User: How can an antibody grip a largely helical patch where acidic and basic side chains crowd around a little exposed hydrophobic surface? The target is a bacterial DUF2007 domain-containing protein.

Target sequence: MQTYMAHDSIITIRTFNNLAEASIIQNKLANEGIESFIENENVMGLNPSGGVELKVLAQDERSARLIVEE

Starting antibody Fv: VH: QVQLVQSGAEVKKPGASVKVSCKASGYTFTDYYMNWVRQAPGQGLEWMGEIRIKYNIAYYDEKFQGRVTMTRDTSISTAYMELSRLRSDDTAVYYCARLDSTLDAKYAYWGQGTTVTVSS VL: DIQMTQSPSFLSASVGDRVTITCRASQSISKGLAWYQQKPEKAPKRLIYKASNLDSGVPSRFSGSGSGTEFTLTISSLQPEDFATYYCQQLWGIVITFGQGTKLEIK

Modelled complex:
Amino acid sequence: MQTYMAHDSIITIRTFNNLAEASIIQNKLANEGIESFIENENVMGLNPSGGVELKVLAQDERSARLIVEE
Amino acid sequence: QVQLVQSGAEVKKPGASVKVSCKASGYTFTDYYMNWVRQAPGQGLEWMGEIRIKYNIAYYDEKFQGRVTMTRDTSISTAYMELSRLRSDDTAVYYCARLDSTLDAKYAYWGQGTTVTVSS
Amino acid sequence: DIQMTQSPSFLSASVGDRVTITCRASQSISKGLAWYQQKPEKAPKRLIYKASNLDSGVPSRFSGSGSGTEFTLTISSLQPEDFATYYCQQLWGIVITFGQGTKLEIK
Repeated sequence: MQTYMAHDSIITIRTFNNLAEASIIQNKLANEGIESFIENENVMGLNPSGGVELKVLAQDERSARLIVEE
Repeated sequence: QVQLVQSGAEVKKPGASVKVSCKASGYTFTDYYMNWVRQAPGQGLEWMGEIRIKYNIAYYDEKFQGRVTMTRDTSISTAYMELSRLRSDDTAVYYCARLDSTLDAKYAYWGQGTTVTVSS
Repeated sequence: DIQMTQSPSFLSASVGDRVTITCRASQSISKGLAWYQQKPEKAPKRLIYKASNLDSGVPSRFSGSGSGTEFTLTISSLQPEDFATYYCQQLWGIVITFGQGTKLEIK
């Protein structure tokens, strides 16, 4: 089944060690018109799960991964 | 090795439906999309849609909206494309393909094609 | 849908020639472009992915370039086995689209 954008489906495309790295890629995505979301930011290094998640809508997965893989 | 093996040729009358299967092997079926592309005799490639196997979400080209359904059965690593209300200009070779869905892909694999002939 | 326009639609050339085929996207697709070769009665074979990366086993005489809206496929010295139809394909949008094809024939 499909007829609509999957706005209510958000997926992680990459995890980064810190916010600065994630923000650089988020800016690249924004320049290409791709909305993204940052989650699980470290707070004073207290995030043992290994970093900052960059997420996009499922519909944008292909284009977002193209940008991330550059 | 990755293989995509499609069901055999079909001859249909106008108004009927056809369901083509595509069995995948040699990779983790749920990690990738499956695309359907057709080619009418002497014509170019025409993308019909894709199914994102993991999420069971399909996206269709506007031309086929309302006539095409793409499904999968993960227990047998098989994708399906069903096209309804067939007409003579649906005569084509239908391909399943694992196209570059993640852009890390050195992985463009195509099935052998299924010829569907629609005639009265 | 993102429209992909190839030119030329038909090209006649000789062995040894340099051939260039172009593809224009109706909006920016970044580097989300692939090139395919198709011979009669065969499934398409991918030559180039991400605009400029050569697929495994593809001869080095093939090259791709471009980003955004304008892309080219170049064959530096045409060989007999290169006579085929060529398609560009965008993989940026939700909907994938192909160019209409370029038939490359021997002169």

Expert: It has to cover nonpolar atoms while giving partners to the charges it takes out of water. All structures and binding effects here are computed, and none of these antibodies has been made or assayed. Numbering is sequential along each chain; H: and L: mark the heavy and light chains, and unprefixed residues are the target's.

At the start, Arg62 forms a salt bridge with H:Glu50 and hydrogen bonds with the backbone of the CDR-L3 loop. H:Tyr33 hydrogen-bonds to Glu61, and L:Trp92 covers Glu32, Ile34, Ser63, Leu66 and Ile67.

User: What does H:R52Y/H:Y59F/L:L91F/L:G93K do?

Expert: It is expected to hurt. In the starting design, H:Arg52 hydrogen-bonds to the Ala58 backbone, while the backbones of L:Leu91 and L:Gly93 hold Arg62. The mutant has no reliable pose, so crowding around Arg62 is only a possibility.

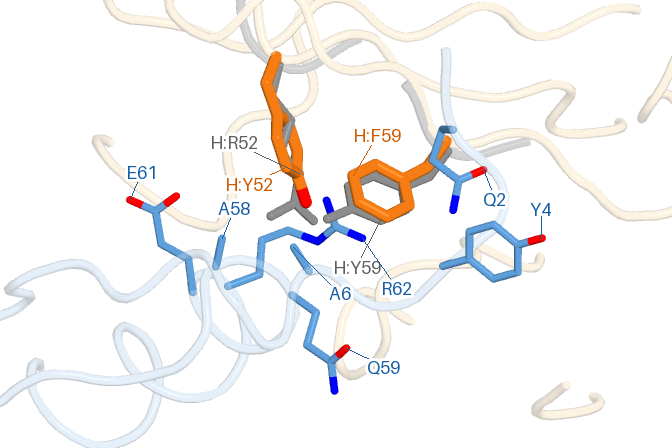
H:Y59F/H:R52Y laid onto the earlier pose near Ala58, Gln59 and Arg62, with old side chains gray, new ones orange and target residues blue. These views use one predicted model apiece and draw its polar contacts as dashes; the text follows the consensus of the predictions, so the two can differ.

User: And H:Y59F/H:S101F/H:L103H/L:L91I?

Expert: Predicted binding is about unchanged, so the starting design remains the current lead. The pose shifts: H:Phe59 rests on Ala58, H:His103 meets Arg65 more fully than leucine does, and H:Arg52 pairs with Glu61. L:Ile91 keeps the backbone bond to Arg62. The added contacts bring no clear gain.

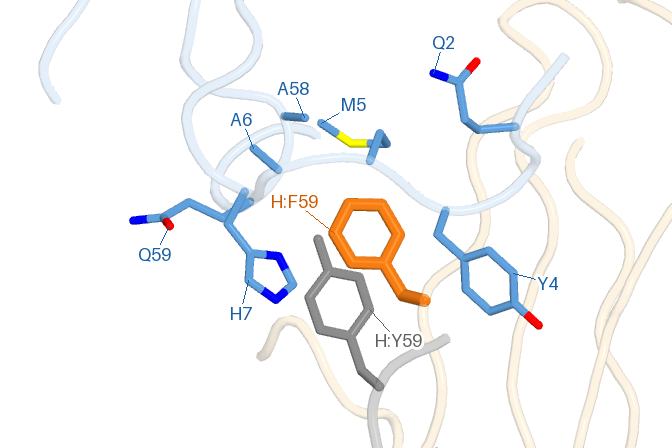
H:Y59F beside Ala6, Ala58 and Gln59.

User: What about H:Y33P/H:Y59M/L:L91V/L:W92L?

Expert: This mutant is expected to hurt. Proline cannot supply the H:Tyr33 hydrogen bond to Glu61, and leucine offers Leu66 and Ile67 less surface than L:Trp92. Either loss could matter, but the new contacts are uncertain.

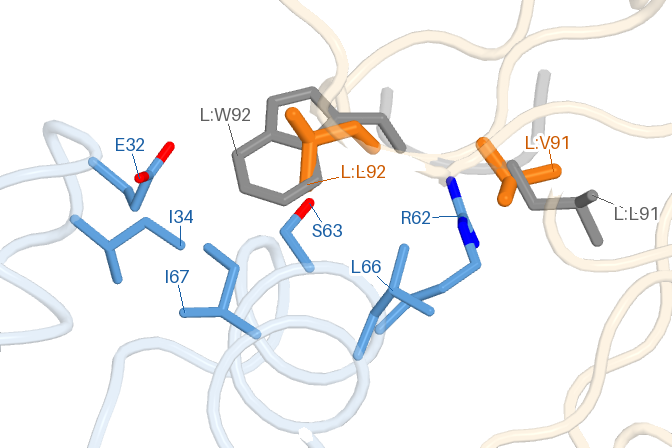
L:W92L/L:L91V near Arg62, Leu66 and Ile67.

User: How does H:R52E/L:I29L/L:S30I/L:I94S fare?

Expert: The prediction is that it hurts. Glutamate removes the like-charge pairing of H:Arg52 with Arg62, but may be repelled by Glu61 instead. Serine also gives up much of the side chain that L:Ile94 lays against Gln59. No dependable pose confirms either idea.

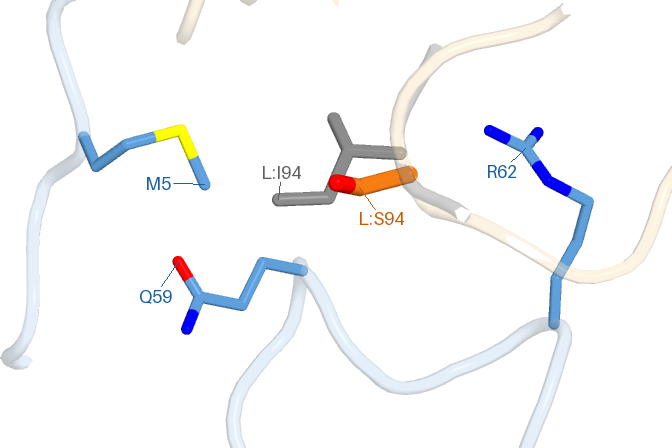
L:I94S with Met5, Gln59 and Arg62.

User: What happens with H:E50D/H:Y59L/L:I94L?

Expert: These substitutions are expected to hurt. Aspartate keeps the charge of H:Glu50 but is one carbon shorter, so it may not reach Arg62. That is an inference, since the mutant cannot be placed with confidence.

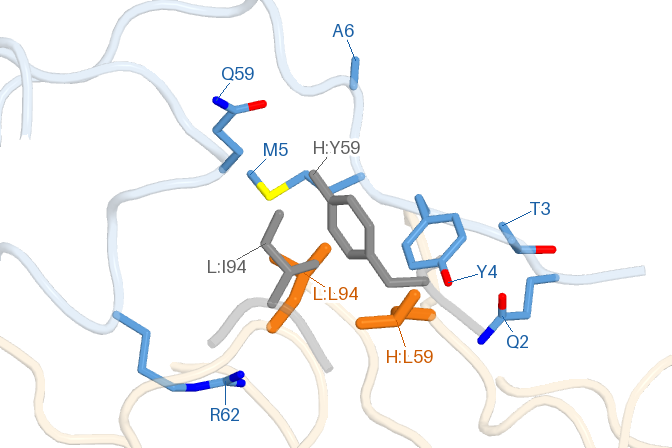
L:I94L/H:Y59L near Ala6, Gln59 and Arg62.

User: And H:R52W/H:S101D/L:L91Y/L:W92H?

Expert: Expect this one to hurt. Histidine is smaller and more polar than L:Trp92, plausibly a poorer cover for Leu66 and Ile67, and two bulky rings arrive at positions near Arg62. How the mutant sits is unresolved.

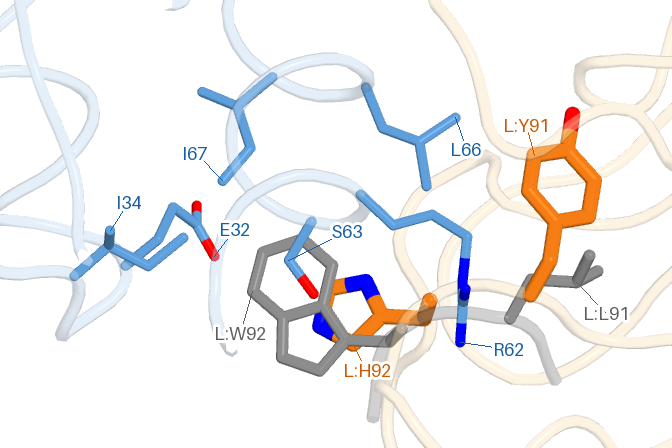
L:W92H/L:L91Y beside Arg62, Ser63 and Leu66.

User: What of H:L103W/L:S28Q/L:L91E/L:W92H?

Expert: It is also predicted to hurt, with no trustworthy pose. The broad packing of L:Trp92 is again at risk. An acid near Arg62 may look attractive, but L:Leu91 bonds to it through the backbone, so a glutamate side chain there need not reach the charge.

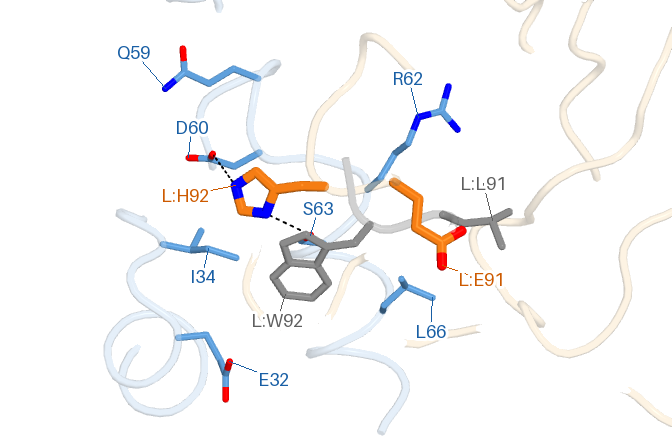
L:W92H/L:L91E near Asp60, Arg62 and Leu66.

User: What comes of H:A58N/H:T102R/L:G32F/L:G93E?

Expert: It is expected to hurt badly. In the current lead, L:Gly32 grazes Leu66 and H:Thr102 grazes Arg65. Phenylalanine might crowd the first contact and arginine bring repulsion to the second, though no credible complex emerges to show this.

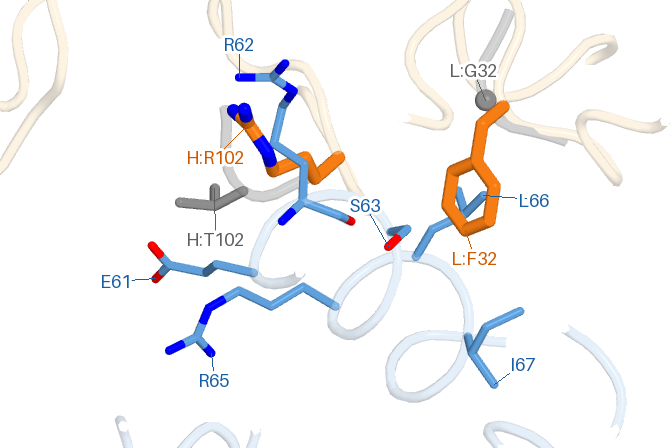
H:T102R/L:G32F laid onto the earlier pose, near Arg65 and Leu66.

User: How about H:L103P/H:D104E/L:S30L?

Expert: This is expected to help, and it becomes the current lead. Where L:Ser30 only brushes the target, leucine packs against Leu66, Ile67 and Glu70, plausibly shielding the hydrophobic patch. The pose shifts, adding a salt bridge from H:Arg52 to Glu61 and a bond between the L:Trp92 and Ser63 backbones. H:Pro103 and H:Glu104 make little or no contact but could reshape their loop, so leucine cannot take sole credit.

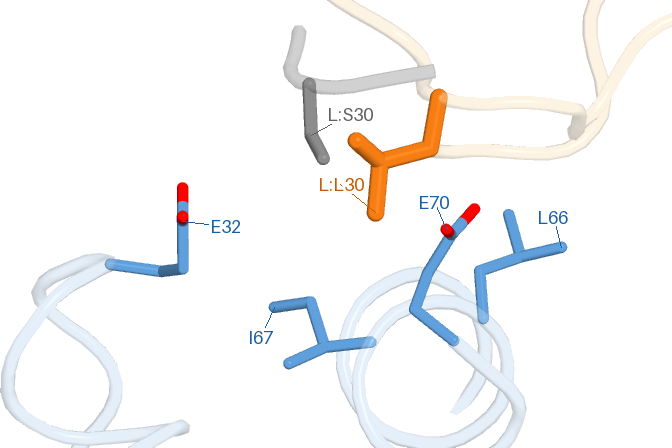
L:S30L with Glu32, Leu66, Ile67 and Glu70.

User: What does L:L30R/L:L91W/L:W92S do?

Expert: The combination is predicted to hurt. L:Arg30 gains salt bridges to Glu32 and Glu70, L:Trp91 leans on Arg62, and L:Ser92 keeps the Ser63 backbone bond. However, neither L:30 nor L:92 now packs against Leu66, which suggests that surface charge pairs do not repay lost hydrophobic cover.

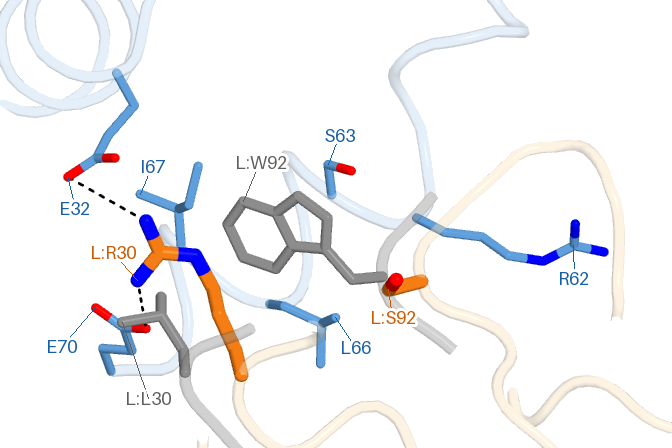
L:L30R/L:W92S near Glu32, Ser63, Leu66 and Glu70.

User: And H:R52I/H:I57F/L:G32W/L:W92N?

Expert: That is expected to hurt severely. Isoleucine cannot keep the H:Arg52 salt bridge to Glu61, asparagine lacks the broad face of L:Trp92, and tryptophan may not fit where L:Gly32 skims Leu66. The pose is too uncertain to distinguish these explanations.

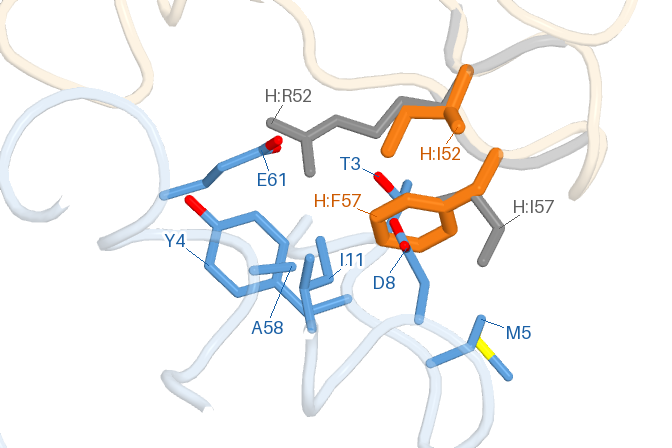
H:I57F/H:R52I laid onto the earlier pose, near Asp8, Ala58 and Glu61.

User: What about H:Y55D/H:A58I/L:W92F/L:I96L?

Expert: These are expected to help, and all four carry forward. H:Asp55 hydrogen-bonds to Ser9, whereas tyrosine has no lasting contact. H:Ile57 also settles against Ser9, and H:Tyr59 engages Gln59. L:Phe92 gives up Ile67 but retains Ser63 and Leu66, while L:Leu96 still lies against Arg62. H:Ile58 makes no steady contact. The heavy-chain gains may outweigh the loss of the L:Gly93 and L:Ile94 backbone bonds to Arg62.

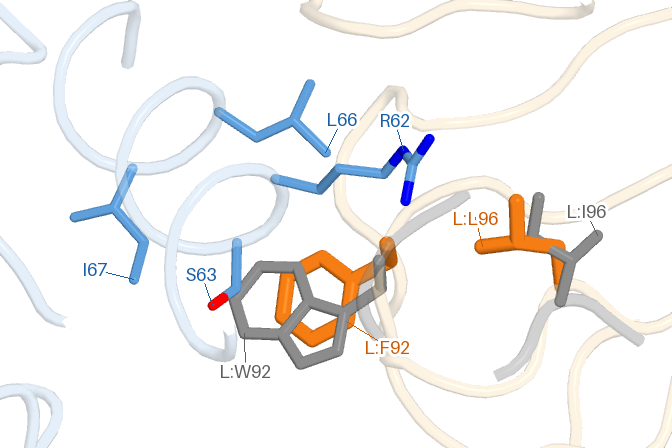
L:W92F/L:I96L beside Arg62, Ser63, Leu66 and Ile67.

User: How does H:R52Q/H:D55K/H:K106G/L:I94A compare?

Expert: It is predicted to help and takes over as the current lead. H:Gln52 gives up the Glu61 salt bridge and Ala58 backbone bond, but removes a positive charge beside Arg62. H:Lys55 bonds to the Ile10 backbone in place of Ser9, and L:Ala94 keeps Gln59 while regaining a backbone bond to Arg62. In the shifted pose, H:Pro103 and H:Glu104 both press against Arg62. H:Gly106 has no steady contact, though it may let that loop adjust.

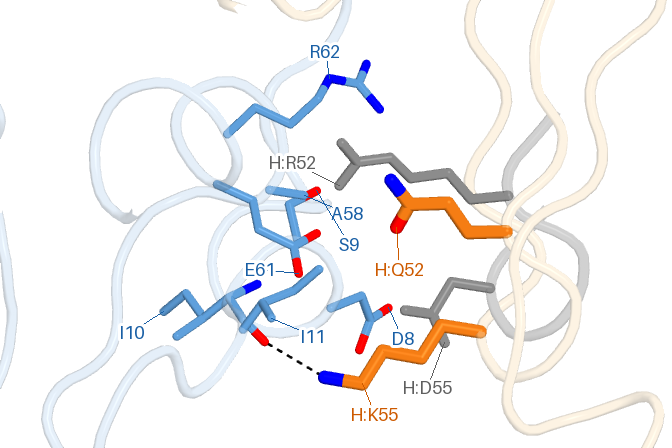
H:R52Q/H:D55K near Ser9, Ile10, Glu61 and Arg62.

User: What happens with L:L30Y/L:G32I/L:L96E?

Expert: Expect it to hurt a great deal. It replaces two packing leucines, one on Leu66 and Ile67 and the other on Arg62, and adds a branched side chain at L:32. Crowding near Leu66 is plausible, but no reliable arrangement is predicted.

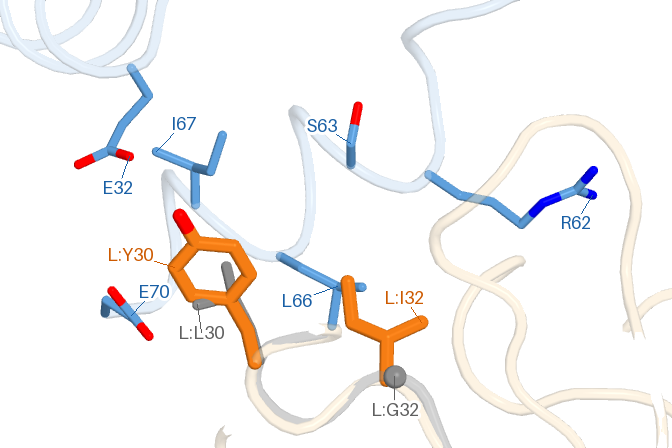
L:L30Y/L:G32I laid onto the earlier pose, near Leu66, Ile67 and Glu70.

User: And H:Y59F/L:K50R/L:G93D?

Expert: The expected effect is neutral, so the current lead stays. H:Phe59 loses tyrosine's hydrogen bond to the Gln59 backbone but packs against Ala58 and Gln59. L:Arg50 drops lysine's salt bridge to Glu69, while L:Asp93 preserves the backbone bond to Arg62. A new contact between H:Pro103 and Arg65 may offset the losses.

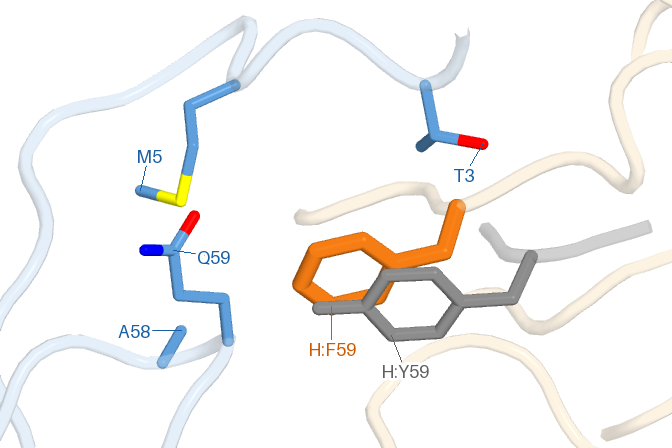
H:Y59F with Thr3, Met5, Ala58 and Gln59.

User: What of H:E50Q/H:Y59R/L:F92Y/L:G93A?

Expert: Predicted binding hardly moves, and none is kept. H:Gln50 holds Arg62 by a hydrogen bond instead of a salt bridge, H:Arg59 bonds to Gln59, and L:Tyr92 and L:Ala93 reproduce their predecessors' contacts. H:Tyr33 stops packing against Glu61, but H:Glu104 pairs with Arg65 and the L:Leu91 backbone bonds to Arg62, apparently an even trade.

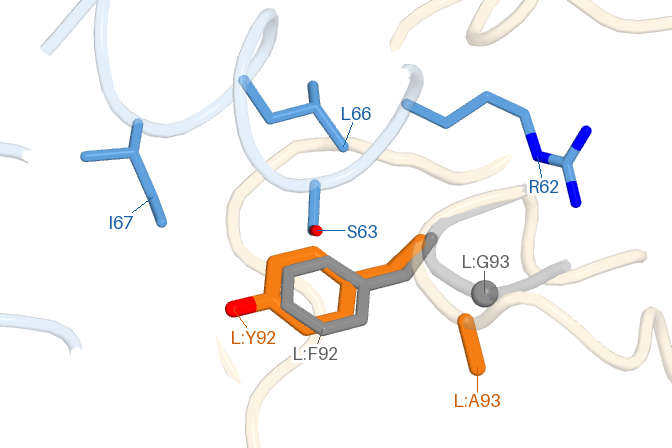
L:F92Y/L:G93A beside Arg62, Ser63 and Leu66.

User: How about H:K55S/H:I57L/L:G32T/L:G93K?

Expert: This mutant is expected to hurt greatly. It alters the residues contacting Ile10, Ala58 and Arg62, and its own pose is unclear. Like every mutant so far that replaces L:Gly32, it falls far behind, hinting at little room beside Leu66.

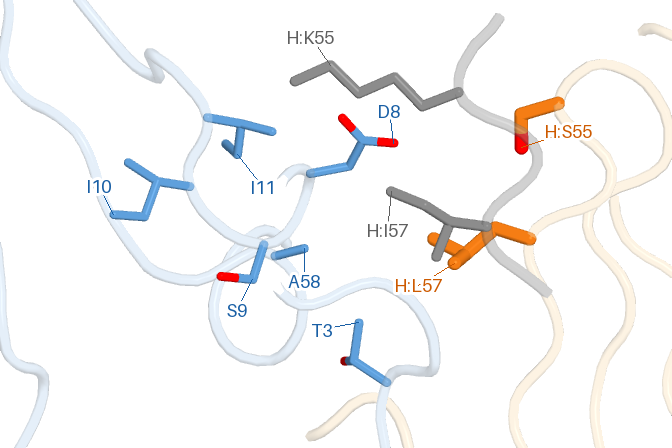
H:I57L/H:K55S near Ser9, Ile10 and Ala58.

User: What does H:E104D/L:L30S/L:F92W do?

Expert: It is predicted to hurt sharply. In the current lead all three positions pack against Leu66, among other residues; in the mutant none holds a steady contact. Each substitution restores a starting residue. Shortening two side chains may undo the packing, and even tryptophan, well seated at the start, seems to depend on its surroundings.

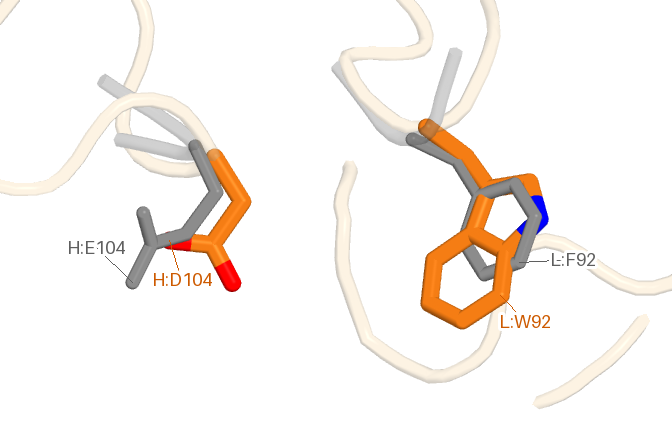
L:F92W/H:E104D, with the earlier binder laid onto the mutant's pose.

User: Which design is best overall?

Expert: The one produced by H:R52Q/H:D55K/H:K106G/L:I94A. Relative to the start, it carries H:R52Q/H:Y55K/H:A58I/H:L103P/H:D104E/H:K106G and L:S30L/L:W92F/L:I94A/L:I96L. Its predicted binding is far better, with moderate confidence in the modelled interface.

Its sequence: VH: QVQLVQSGAEVKKPGASVKVSCKASGYTFTDYYMNWVRQAPGQGLEWMGEIQIKKNIIYYDEKFQGRVTMTRDTSISTAYMELSRLRSDDTAVYYCARLDSTPEAGYAYWGQGTTVTVSS VL: DIQMTQSPSFLSASVGDRVTITCRASQSILKGLAWYQQKPEKAPKRLIYKASNLDSGVPSRFSGSGSGTEFTLTISSLQPEDFATYYCQQLFGAVLTFGQGTKLEIK

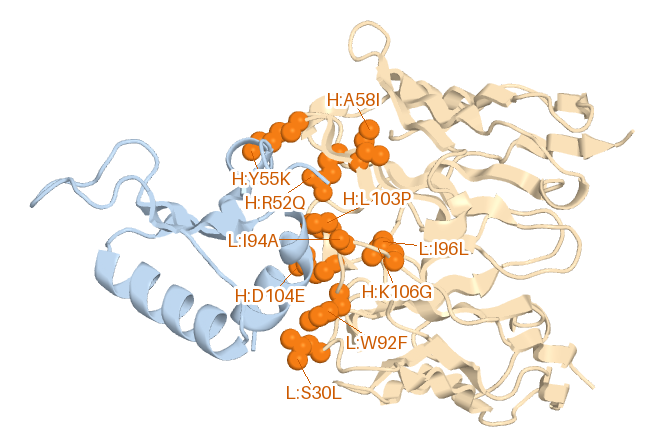
The whole final complex, with the target pale blue, the binder pale orange and side chains that differ from the start as orange spheres.

User: What does this target want from a binder?

Expert: The predictions favor surrounding Arg62: glutamate or glutamine at H:50, backbone hydrogen bonds from L:93 and L:94, an aliphatic side chain at L:96, and packing from H:Pro103 and H:Glu104. They also favor covering Leu66 and Ile67 with leucine at L:30, alongside phenylalanine or tyrosine at L:92, which packs against Leu66 and bonds to the Ser63 backbone. Around these, H:Tyr33 bonds to Glu61 and H:Lys55 to the Ile10 backbone, while H:59 accepts several side chains near Gln59.

They disfavor replacing L:Gly32, putting small or strongly polar residues at L:92, and trading the Leu66 packing for salt bridges. Lysine or glutamate at L:93 appears only in poorer mutants, whereas alanine and aspartate are tolerated. Every mutant combines substitutions, so these preferences for single positions remain inferences.